# Reshaping a nanobody against a DUF721 protein, change by change

A tryptophan, with its broad double ring, sits on a helix of our target, a DUF721 domain-containing protein from Actinomycetota. The surrounding site is mostly helical and mixes greasy side chains with glutamates, histidines and a glutamine. The binder is a nanobody of 116 residues. Every structure here is computed, and every verdict on binding comes from a prediction about the interface, with nothing measured.

Target sequence: MTPWQPDPPPDPGPRRLDESLDRLARGIGGPSATALGGVFTRWAEVVGEQVAAHATPLSLASGKLVVSVDHPTWATELRYLQSVVLGRLDEAVGQGVVRSLEVRVRPR

Starting nanobody: EVQLQASGGGLVQAGGSLRLSCAASRSISDFLAMGWYRQAPGKQRELVASILHSGARFYPDSVKGRFAISRDNAENTVYLQMNSLKPEDTAVYYCNTQDPRLRDFWGQGTQVTVSS

The predicted pose of the binder on its target:
């Protein structure tokens, strides 16, 4: 019976990571912080300049990207385009890193 | 591929009006969104108008009530009517379209200069 111990260190095997985001990132060969940074950095490239003017990524955890929009009309469009957005994210930050999109409307 | 041709810029006195046009090389009914951006020297590019495929239109507060975006599907052209122009509106204006696959297409800039 082992006492409490911290999260295990990375295994010498390929890219053993210690969180669920890290497991999602292994398909792209990088750590989870790189994948999250890639989403924020490449957002306008992923969704285009029109959508990016009205939609902002908030967080990425467990493959779920949360996005805030400034108007219900843009929420409707972004939800309709979810599969396109996820496909573009696969290209931008790696296959399967983002698996779902949650859209929230920011109060004005 | 989509080609966009922006035109209608020029020199105008403060309080005046201009109408910008952006002609597309294919049907604009195929786009998700179309719009206009501007960039003044030393400043970041900013959105000044957009129109969604649904017809919904969006403007920043800096131009709301003065600028109006419209489209003519038969002419494959998007317009920006700019009224009550101010020296602060001086910039290069660019049209942009975004297709349903979220790809951007940009036109060449057209200069708008508003004198005091």
């Amino acid at each position: 019976m082992t006492p409490w111990q911290p999260d295990p260190p990375p295994d010498p095997g390929p890219r053993r990571l210690d969180e669920s985001l890290d497991r999602l990132a292994r398909g792209i060969g990088g750590p989870s912080a790189t994948a999250l940074g890639g989403v924020f950095t490449r957002w306008a490239e992923v969704v285009g300049e029109q959508v990016a003017a009205h939609a902002t990524p908030l967080s990425l955890a467990s493959g779920k990207l949360v996005v805030s929009v400034d108007h219900p009309t843009w929420a409707t469009e972004l939800r309709y385009l979810q599969s396109v957005v996820l496909g573009r994210l696969d290209e931008a930050v790696g296959q399967g890193v983002v698996r779902s999109l949650e859209v929230r409307v920011r109060p004005r | 591929e989509v080609q966009l041709q922006a035109s209608g810029g020029g020199l105008v006195q403060a309080g005046g009006s201009l109408r910008l046009s952006c002609a597309a090389s294919r049907s604009i009914s195929d786009f998700l969104a179309m719009g206009w951006y501007r960039q003044a020297p030393g400043k970041q590019r900013e959105l000044v108008a957009s129109i969604l495929h649904s017809g919904a239109r969006f403007y920043p507060d800096s131009v709301k009530g003065r600028f109006a975006i419209s489209r003519d599907n038969a002419e494959n052209t998007v317009y920006l009517q700019m009224n009550s122009l101010k020296p602060e509106d001086t910039a290069v204006y660019y049209c942009n379209t975004q297709d349903p696959r979220l790809r951007d297409f940009w036109g060449q800039g057209t200069q708008v200069t508003v004198s005091s």

Residues are numbered sequentially along each chain, without an antibody numbering scheme. All changes are to the nanobody, and each variant is built on and compared with the baseline, the best design so far.

## Leu102→Pro

Would we expect Leu102→Pro to bind less well than the baseline? Yes, much weaker binding is predicted. Leu102, in the CDR3 loop, rests against a hydrophobic patch formed by the target's Val47, Val84 and Val85. The variant yields no reliable pose, so its contacts are unknown. Proline has less reach and constrains the backbone, and either could spoil the fit.

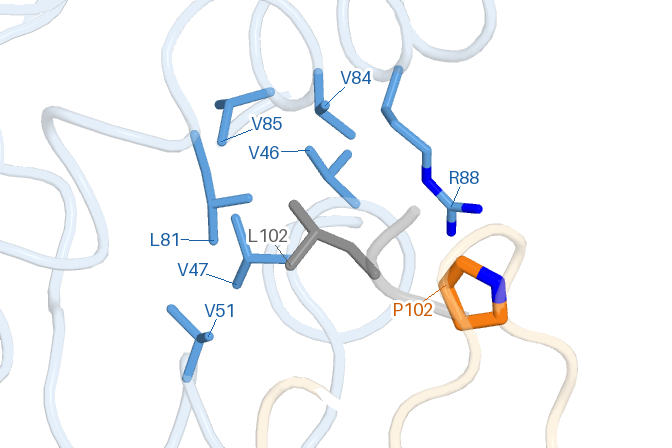
Leu102→Pro laid onto the baseline pose near the target's Val47, Val84 and Val85, with the old side chain gray, the new one orange and target residues blue. Each close-up shows one of several predicted models, with close polar atoms joined by dashes; the description keeps to bonds found in a majority of the models.

## His53→Asn + Arg57→Thr + Phe58→Leu

Is this set of CDR2 changes likely to harm binding? Yes, it is predicted to be harmful. His53 touches and hydrogen-bonds to the target's Glu77, while Asn53 finds no lasting partner. Leu58 keeps the phenylalanine's contacts with the target's His54, His71 and Trp74 but loses Thr73. Position 57 makes no stable contact either way. The loop seems to lose some grip, though no single change can be blamed.

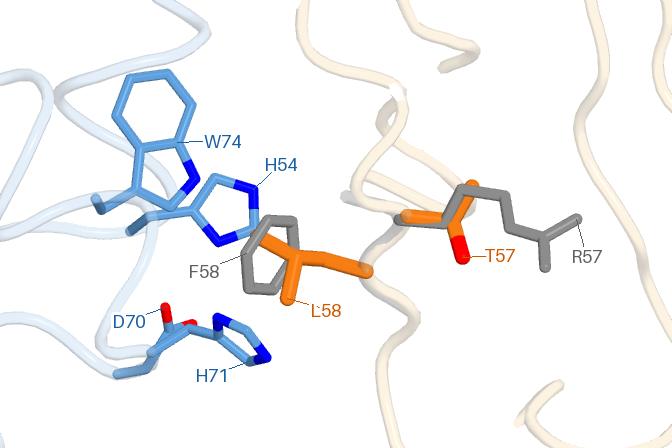
Phe58→Leu and Arg57→Thr near the target's His54, His71 and Trp74, with the old binder laid onto the new pose.

## Asp104→Tyr

True or false: Asp104→Tyr changes predicted binding very little. False; it deteriorates sharply. Asp104, in CDR3, lies against the target's Gly48 and Glu49 and hydrogen-bonds to the Glu49 backbone. Removing a negative charge beside a glutamate looks attractive, yet the tyrosine variant cannot be placed with confidence. The snug fit and hydrogen bond may matter more than the repulsion.

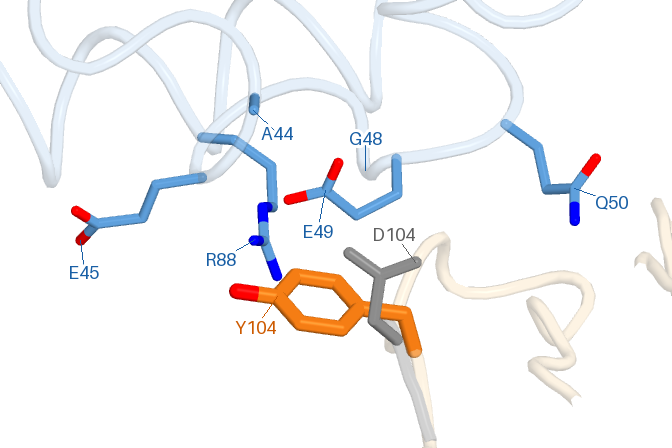
Asp104→Tyr laid onto the baseline pose beside the target's Gly48, Glu49 and Gln50.

## Phe58→Gly

Does Phe58→Gly affect how the nanobody binds? It seems to: predicted binding weakens greatly. The CDR2 phenylalanine covers the target's His54, His71, Thr73 and Trp74, and glycine holds on to none of them. New hydrogen bonds elsewhere, to the target's His54 and Arg88, do not compensate. This ring-rich surface apparently needs a side chain to cover it.

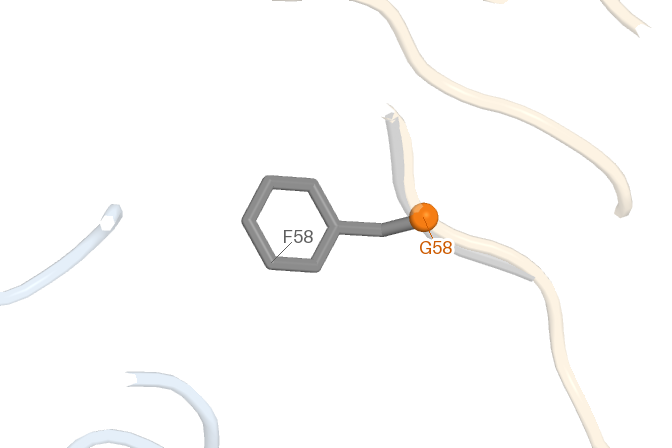
Phe58→Gly with the old binder laid onto the new pose, where no target residue is close enough to be drawn.

## Pro100→Tyr

Should we anticipate weaker binding from Pro100→Tyr? No, the prediction is for better binding, and this variant becomes the baseline. Both residues at this CDR3 position only graze the target's Leu81 and Val84, and the nanobody's His53 even loses its close fit against the target's Glu77. The contacts do not explain the gain.

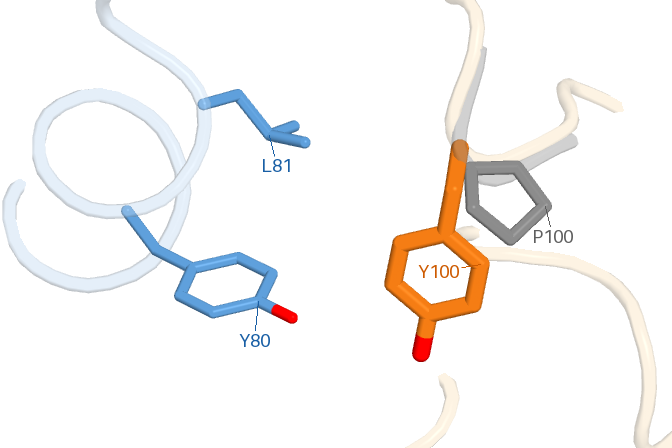
Pro100→Tyr near the target's Tyr80 and Leu81, with the old binder laid onto the new pose.

## Leu32→Trp + Gln98→Phe + Tyr100→Trp

Are these three aromatic changes likely to hurt? Yes, the model expects a loss. In CDR1, Trp32 keeps the leucine's contacts with the target's Glu77 and Leu81, adds Val51 and Trp74, and hydrogen-bonds to Glu77. Trp100 reaches the target's Tyr80.

Phe98, in CDR3, still touches the target's Gly48 and Gln50, but gives up the glutamine's hydrogen bonds to the backbone of Val47, Gln50 and Val51. The nanobody's Tyr37 also loses its bond to the target's Glu49 backbone. Plausibly the added surface cannot replace these polar anchors, though the changes are not tested separately.

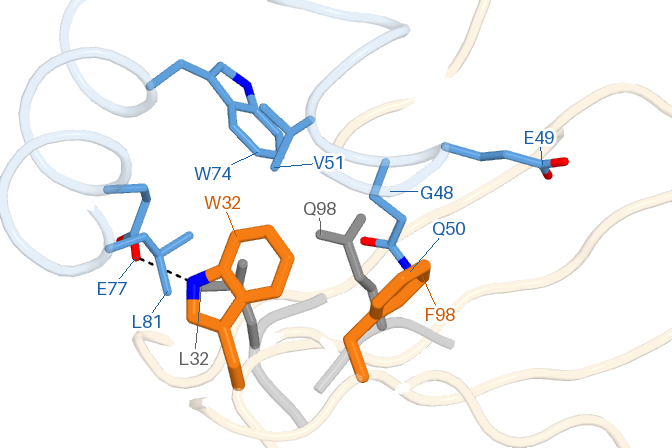
Gln98→Phe and Leu32→Trp among the target's Gly48, Gln50, Val51, Trp74, Glu77 and Leu81.

## Ser50→Met

True or false: Ser50→Met leaves predicted binding much as it is. False; it falls steeply. The small CDR2 serine hydrogen-bonds to the target's Gln50 and His54. Methionine touches both and reaches the target's Trp74, but makes neither bond. Covering polar groups while removing their partner is often costly, which may be the trouble here.

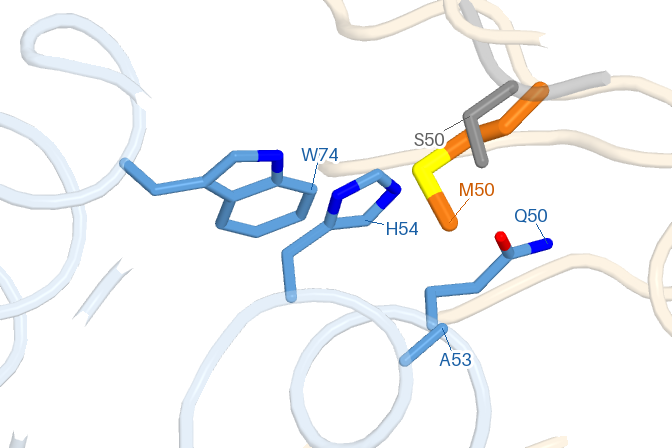
Ser50→Met beside the target's Gln50, Ala53, His54 and Trp74.

## Gly35→Phe

Does Gly35→Phe make a difference? It appears to: modelled binding is far weaker. Gly35, at the end of CDR1, only brushes the target's Gln50, and the variant has no dependable pose. A glycine can be useful for the room it leaves, and a phenyl ring probably crowds the space that this glutamine occupies.

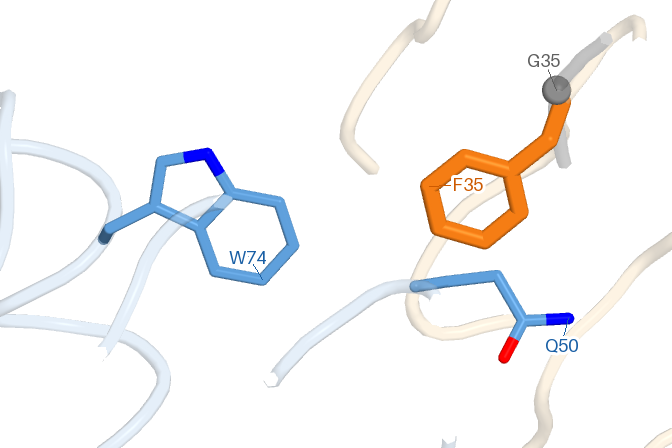
Gly35→Phe near the target's Gln50 and Trp74.

## Asn96→Arg + Tyr100→Thr + Leu102→Pro

Would we expect this CDR3 variant to bind less well? Yes, much weaker binding is anticipated. In the baseline, Asn96 hydrogen-bonds to the target's Gln50, Tyr100 skims Leu81 and Val84, and Leu102 meets the valine patch and Arg88. No trustworthy pose emerges to show what replaces them. Proline at 102 was damaging alone, so we learn little about the other two changes.

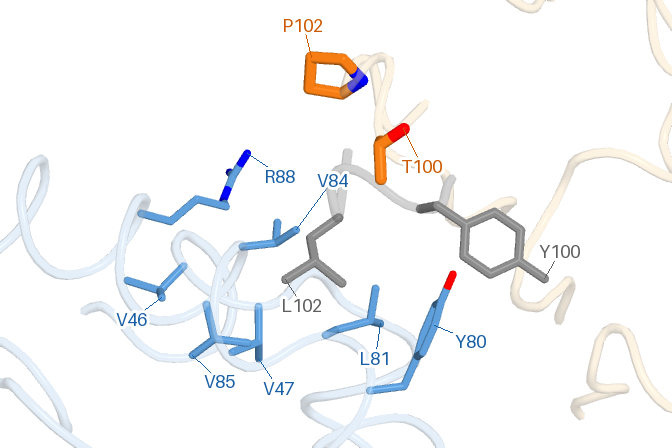
Leu102→Pro and Tyr100→Thr laid onto the baseline pose near the target's Val47, Tyr80, Leu81, Val84 and Val85.

## Leu32→Ile

Is Leu32→Ile likely to be harmful? Yes, binding is predicted to suffer. Leucine at this CDR1 position spans the target's Glu77 and Leu81, whereas isoleucine keeps only Glu77. The nanobody's Ser50 also loses its hydrogen bond to the target's Gln50. Isoleucine branches closer to the backbone, which may cost it reach and unsettle its neighbors.

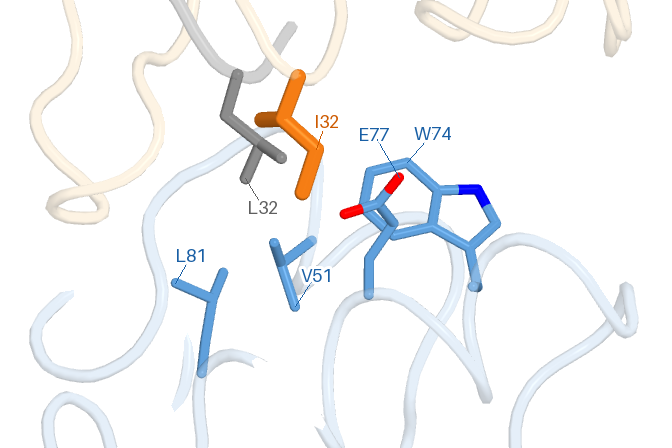
Leu32→Ile near the target's Val51, Trp74, Glu77 and Leu81.

## Phe31→Leu + Ala33→Val + Met34→Leu

True or false: these CDR1 changes do little to predicted binding. False; it improves, and all three enter the baseline. Val33 keeps the alanine's contact with the target's Gln50 and adds Trp74. Position 31 stays without a regular partner, and position 34 remains at the fringe of Gln50.

Elsewhere in the nanobody, Tyr37 settles against the target's Gln50 as Gln98 eases off it, and His53 regains its fit against Glu77. Valine filling a small gap is a tempting explanation, but the credit belongs to the group.

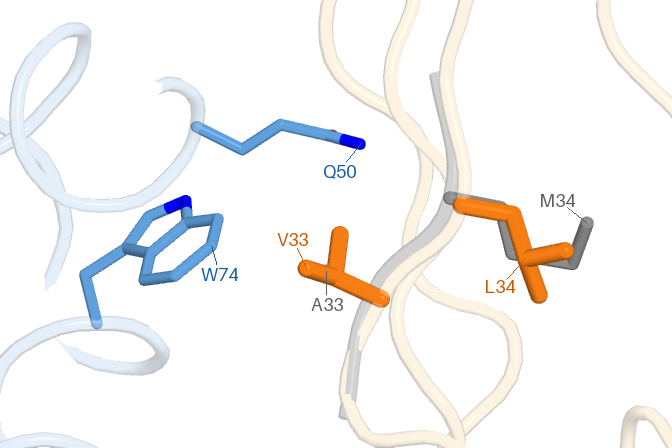
Ala33→Val and Met34→Leu beside the target's Gln50 and Trp74.

## Leu52→Val + Arg101→Phe + Leu102→Tyr

Does this combination affect binding? It seems to: the predicted interaction is much weaker. In CDR2, Val52 keeps the target's Trp74 and Glu77 and adds Thr73. In CDR3, Phe101 leans on the target's Val84, which arginine only skirted. Tyr102 retains the valine patch, extends to the target's Val51, Leu78 and Leu81, and hydrogen-bonds to the Glu77 backbone.

Although the nanobody's His53 loses its close fit with Glu77, the contacts mostly grow and do not account for the drop. A larger footprint need not be a better one.

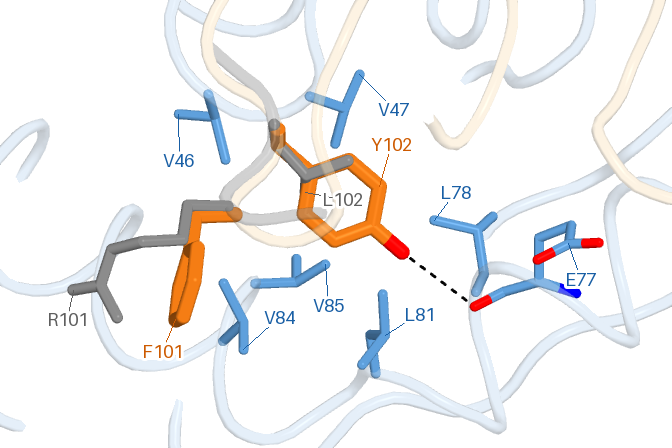
Leu102→Tyr and Arg101→Phe among the target's Val47, Glu77, Leu78, Leu81, Val84 and Val85.

## Leu32→Tyr + His53→Tyr + Leu102→Pro

Should we anticipate weaker binding from this trio? Yes, the predicted loss is large, and the pose shifts. Tyr32 still meets the target's Leu81. Tyr53 bonds to the target's Glu77 through backbone and moves against Tyr80 and Leu81, while Pro102 leaves the valine patch for Arg88.

The nanobody's Tyr37 and Asn96 lose hydrogen bonds to the target's Gln50, and Gln98 loses its bond to the Val47 backbone. Given its earlier showing, the proline is the leading suspect.

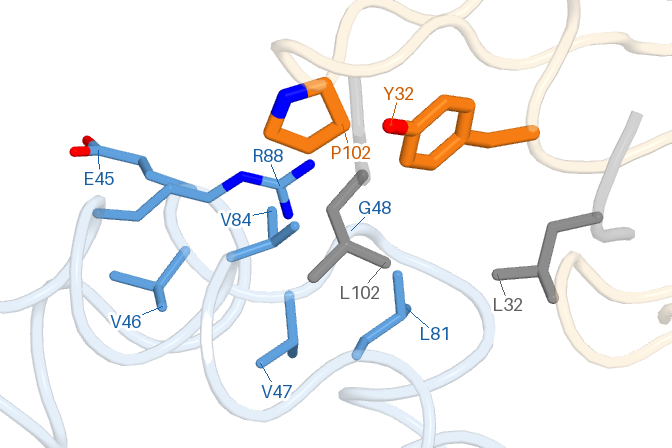
Leu102→Pro and Leu32→Tyr near the target's Val47, Leu81, Val84 and Arg88.

## Phe58→Leu

Is Phe58→Leu alone likely to do harm? No, it is predicted to be about neutral, and the baseline keeps phenylalanine. Leucine holds the target's His54 and His71 but releases Thr73 and Trp74. The nanobody's Leu52 and His53 let go of the target's Glu77, while Leu32 picks it up, Ala56 meets Thr73 and Tyr100 meets Leu81. Set beside the glycine result, this suggests that position 58 needs hydrophobic bulk but can do without a ring.

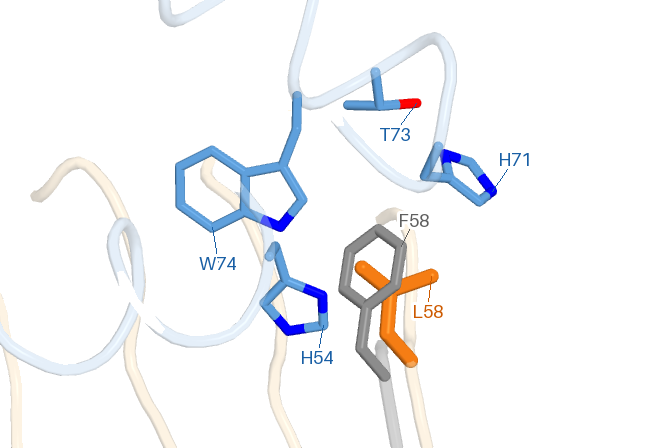
Phe58→Leu against the target's His54, His71, Thr73 and Trp74.

## Leu102→Pro

True or false: on the current baseline, Leu102→Pro has little effect on predicted binding. False; it deteriorates severely. Leucine still sits on the target's Val47, Val84 and Val85, and the proline variant again gives no credible pose. The gains elsewhere apparently do not free CDR3 from relying on this residue.

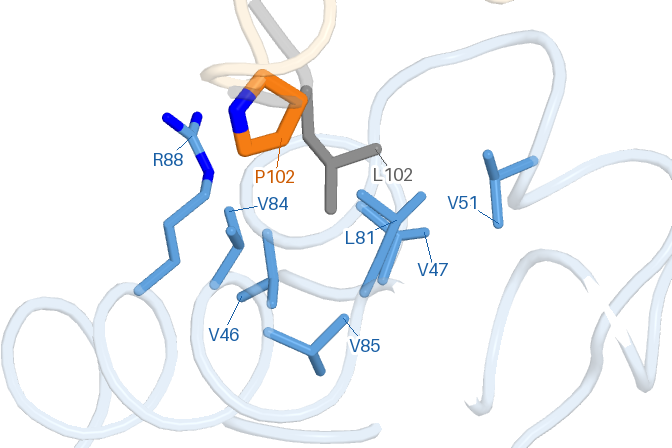
Leu102→Pro laid onto the baseline pose by the target's Val47, Val84 and Val85.

## Leu34→Tyr

Does Leu34→Tyr alter binding? It doesn't appear to in the prediction, so leucine stays. Both residues make only glancing contact with the target's Gln50, though the nanobody's Gln98 moves back against that glutamine. This CDR1 side chain probably points away from the interface, which would explain its tolerance.

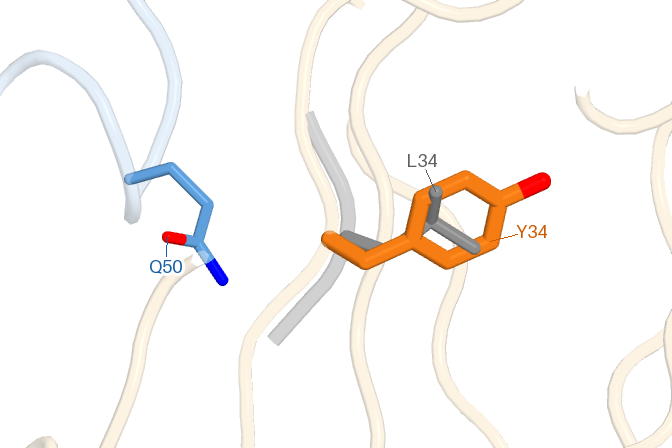
Leu34→Tyr near the target's Gln50.

## Val33→Ala + His53→Asn + Phe58→Leu

Would we expect this variant to bind less well than the baseline? Yes, weaker binding is predicted. Ala33 touches the target's Gln50 and Trp74, as valine did. Asn53 drops the histidine's hold on Glu77, and Leu58 keeps only His54 and His71.

Since Phe58→Leu alone is neutral, suspicion falls on the other two changes. That neutral variant also loses the bond from His53 to the target's Glu77, however, so the missing bond is not a full explanation.

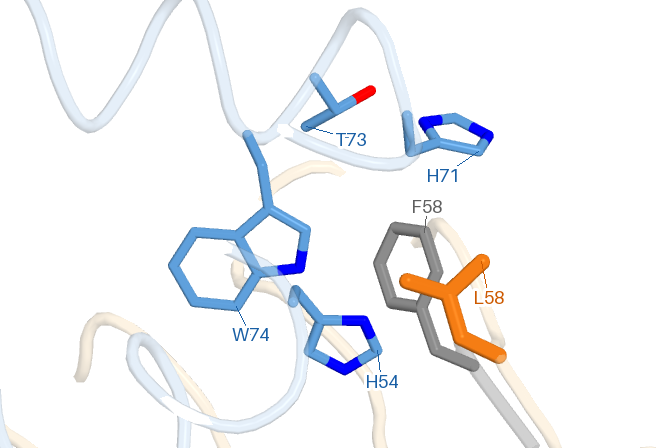
Phe58→Leu near the target's His54, His71, Thr73 and Trp74.

## The resulting design

The best design carries Phe31→Leu + Ala33→Val + Met34→Leu + Pro100→Tyr. It is predicted to bind far better than the starting nanobody, with moderate confidence in the modelled interface.

Final nanobody: EVQLQASGGGLVQAGGSLRLSCAASRSISDLLVLGWYRQAPGKQRELVASILHSGARFYPDSVKGRFAISRDNAENTVYLQMNSLKPEDTAVYYCNTQDYRLRDFWGQGTQVTVSS

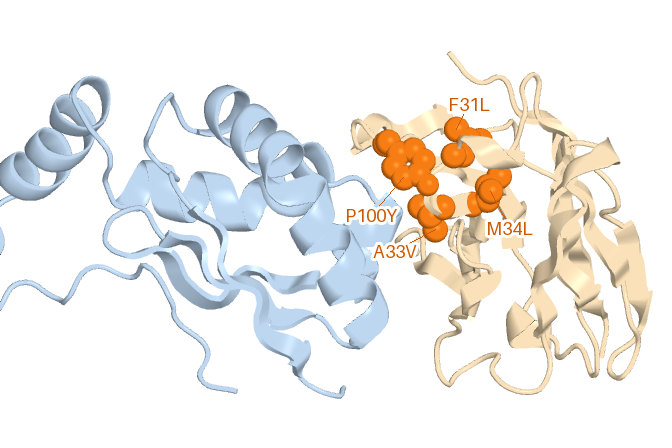
The whole final complex, with the target pale blue, the binder pale orange and side chains that differ from the start as orange spheres.

## What this target wants

Around the target's Glu49 and Gln50, the predictions favor a compact polar network. The nanobody's Ser50 and Asn96 hydrogen-bond to Gln50, while Tyr37, Gln98 and Asp104 bond to the nearby target backbone, and Gly35 appears to leave the necessary room. The framework's Arg45 forms a salt bridge with Glu49 and Trp106 rests against it, though neither was varied.

On either side, the predictions favor well-fitted hydrophobic side chains: leucine at 102 for the target's valine patch, leucine at 32 for its Leu81, and phenylalanine or leucine at 58 for its His54 and His71. The nanobody's Val33 and Leu52 flank the target's Trp74. Tyrosine is preferred over proline at 100, and histidine at 53, beside the target's Glu77, is supported only by combined changes.

The predictions argue against proline at 102, glycine at 58, isoleucine at 32 and bulky replacements at 35, 50 or 104. They also discourage trading hydrogen bonds around the target's Gln50 for extra hydrophobic surface.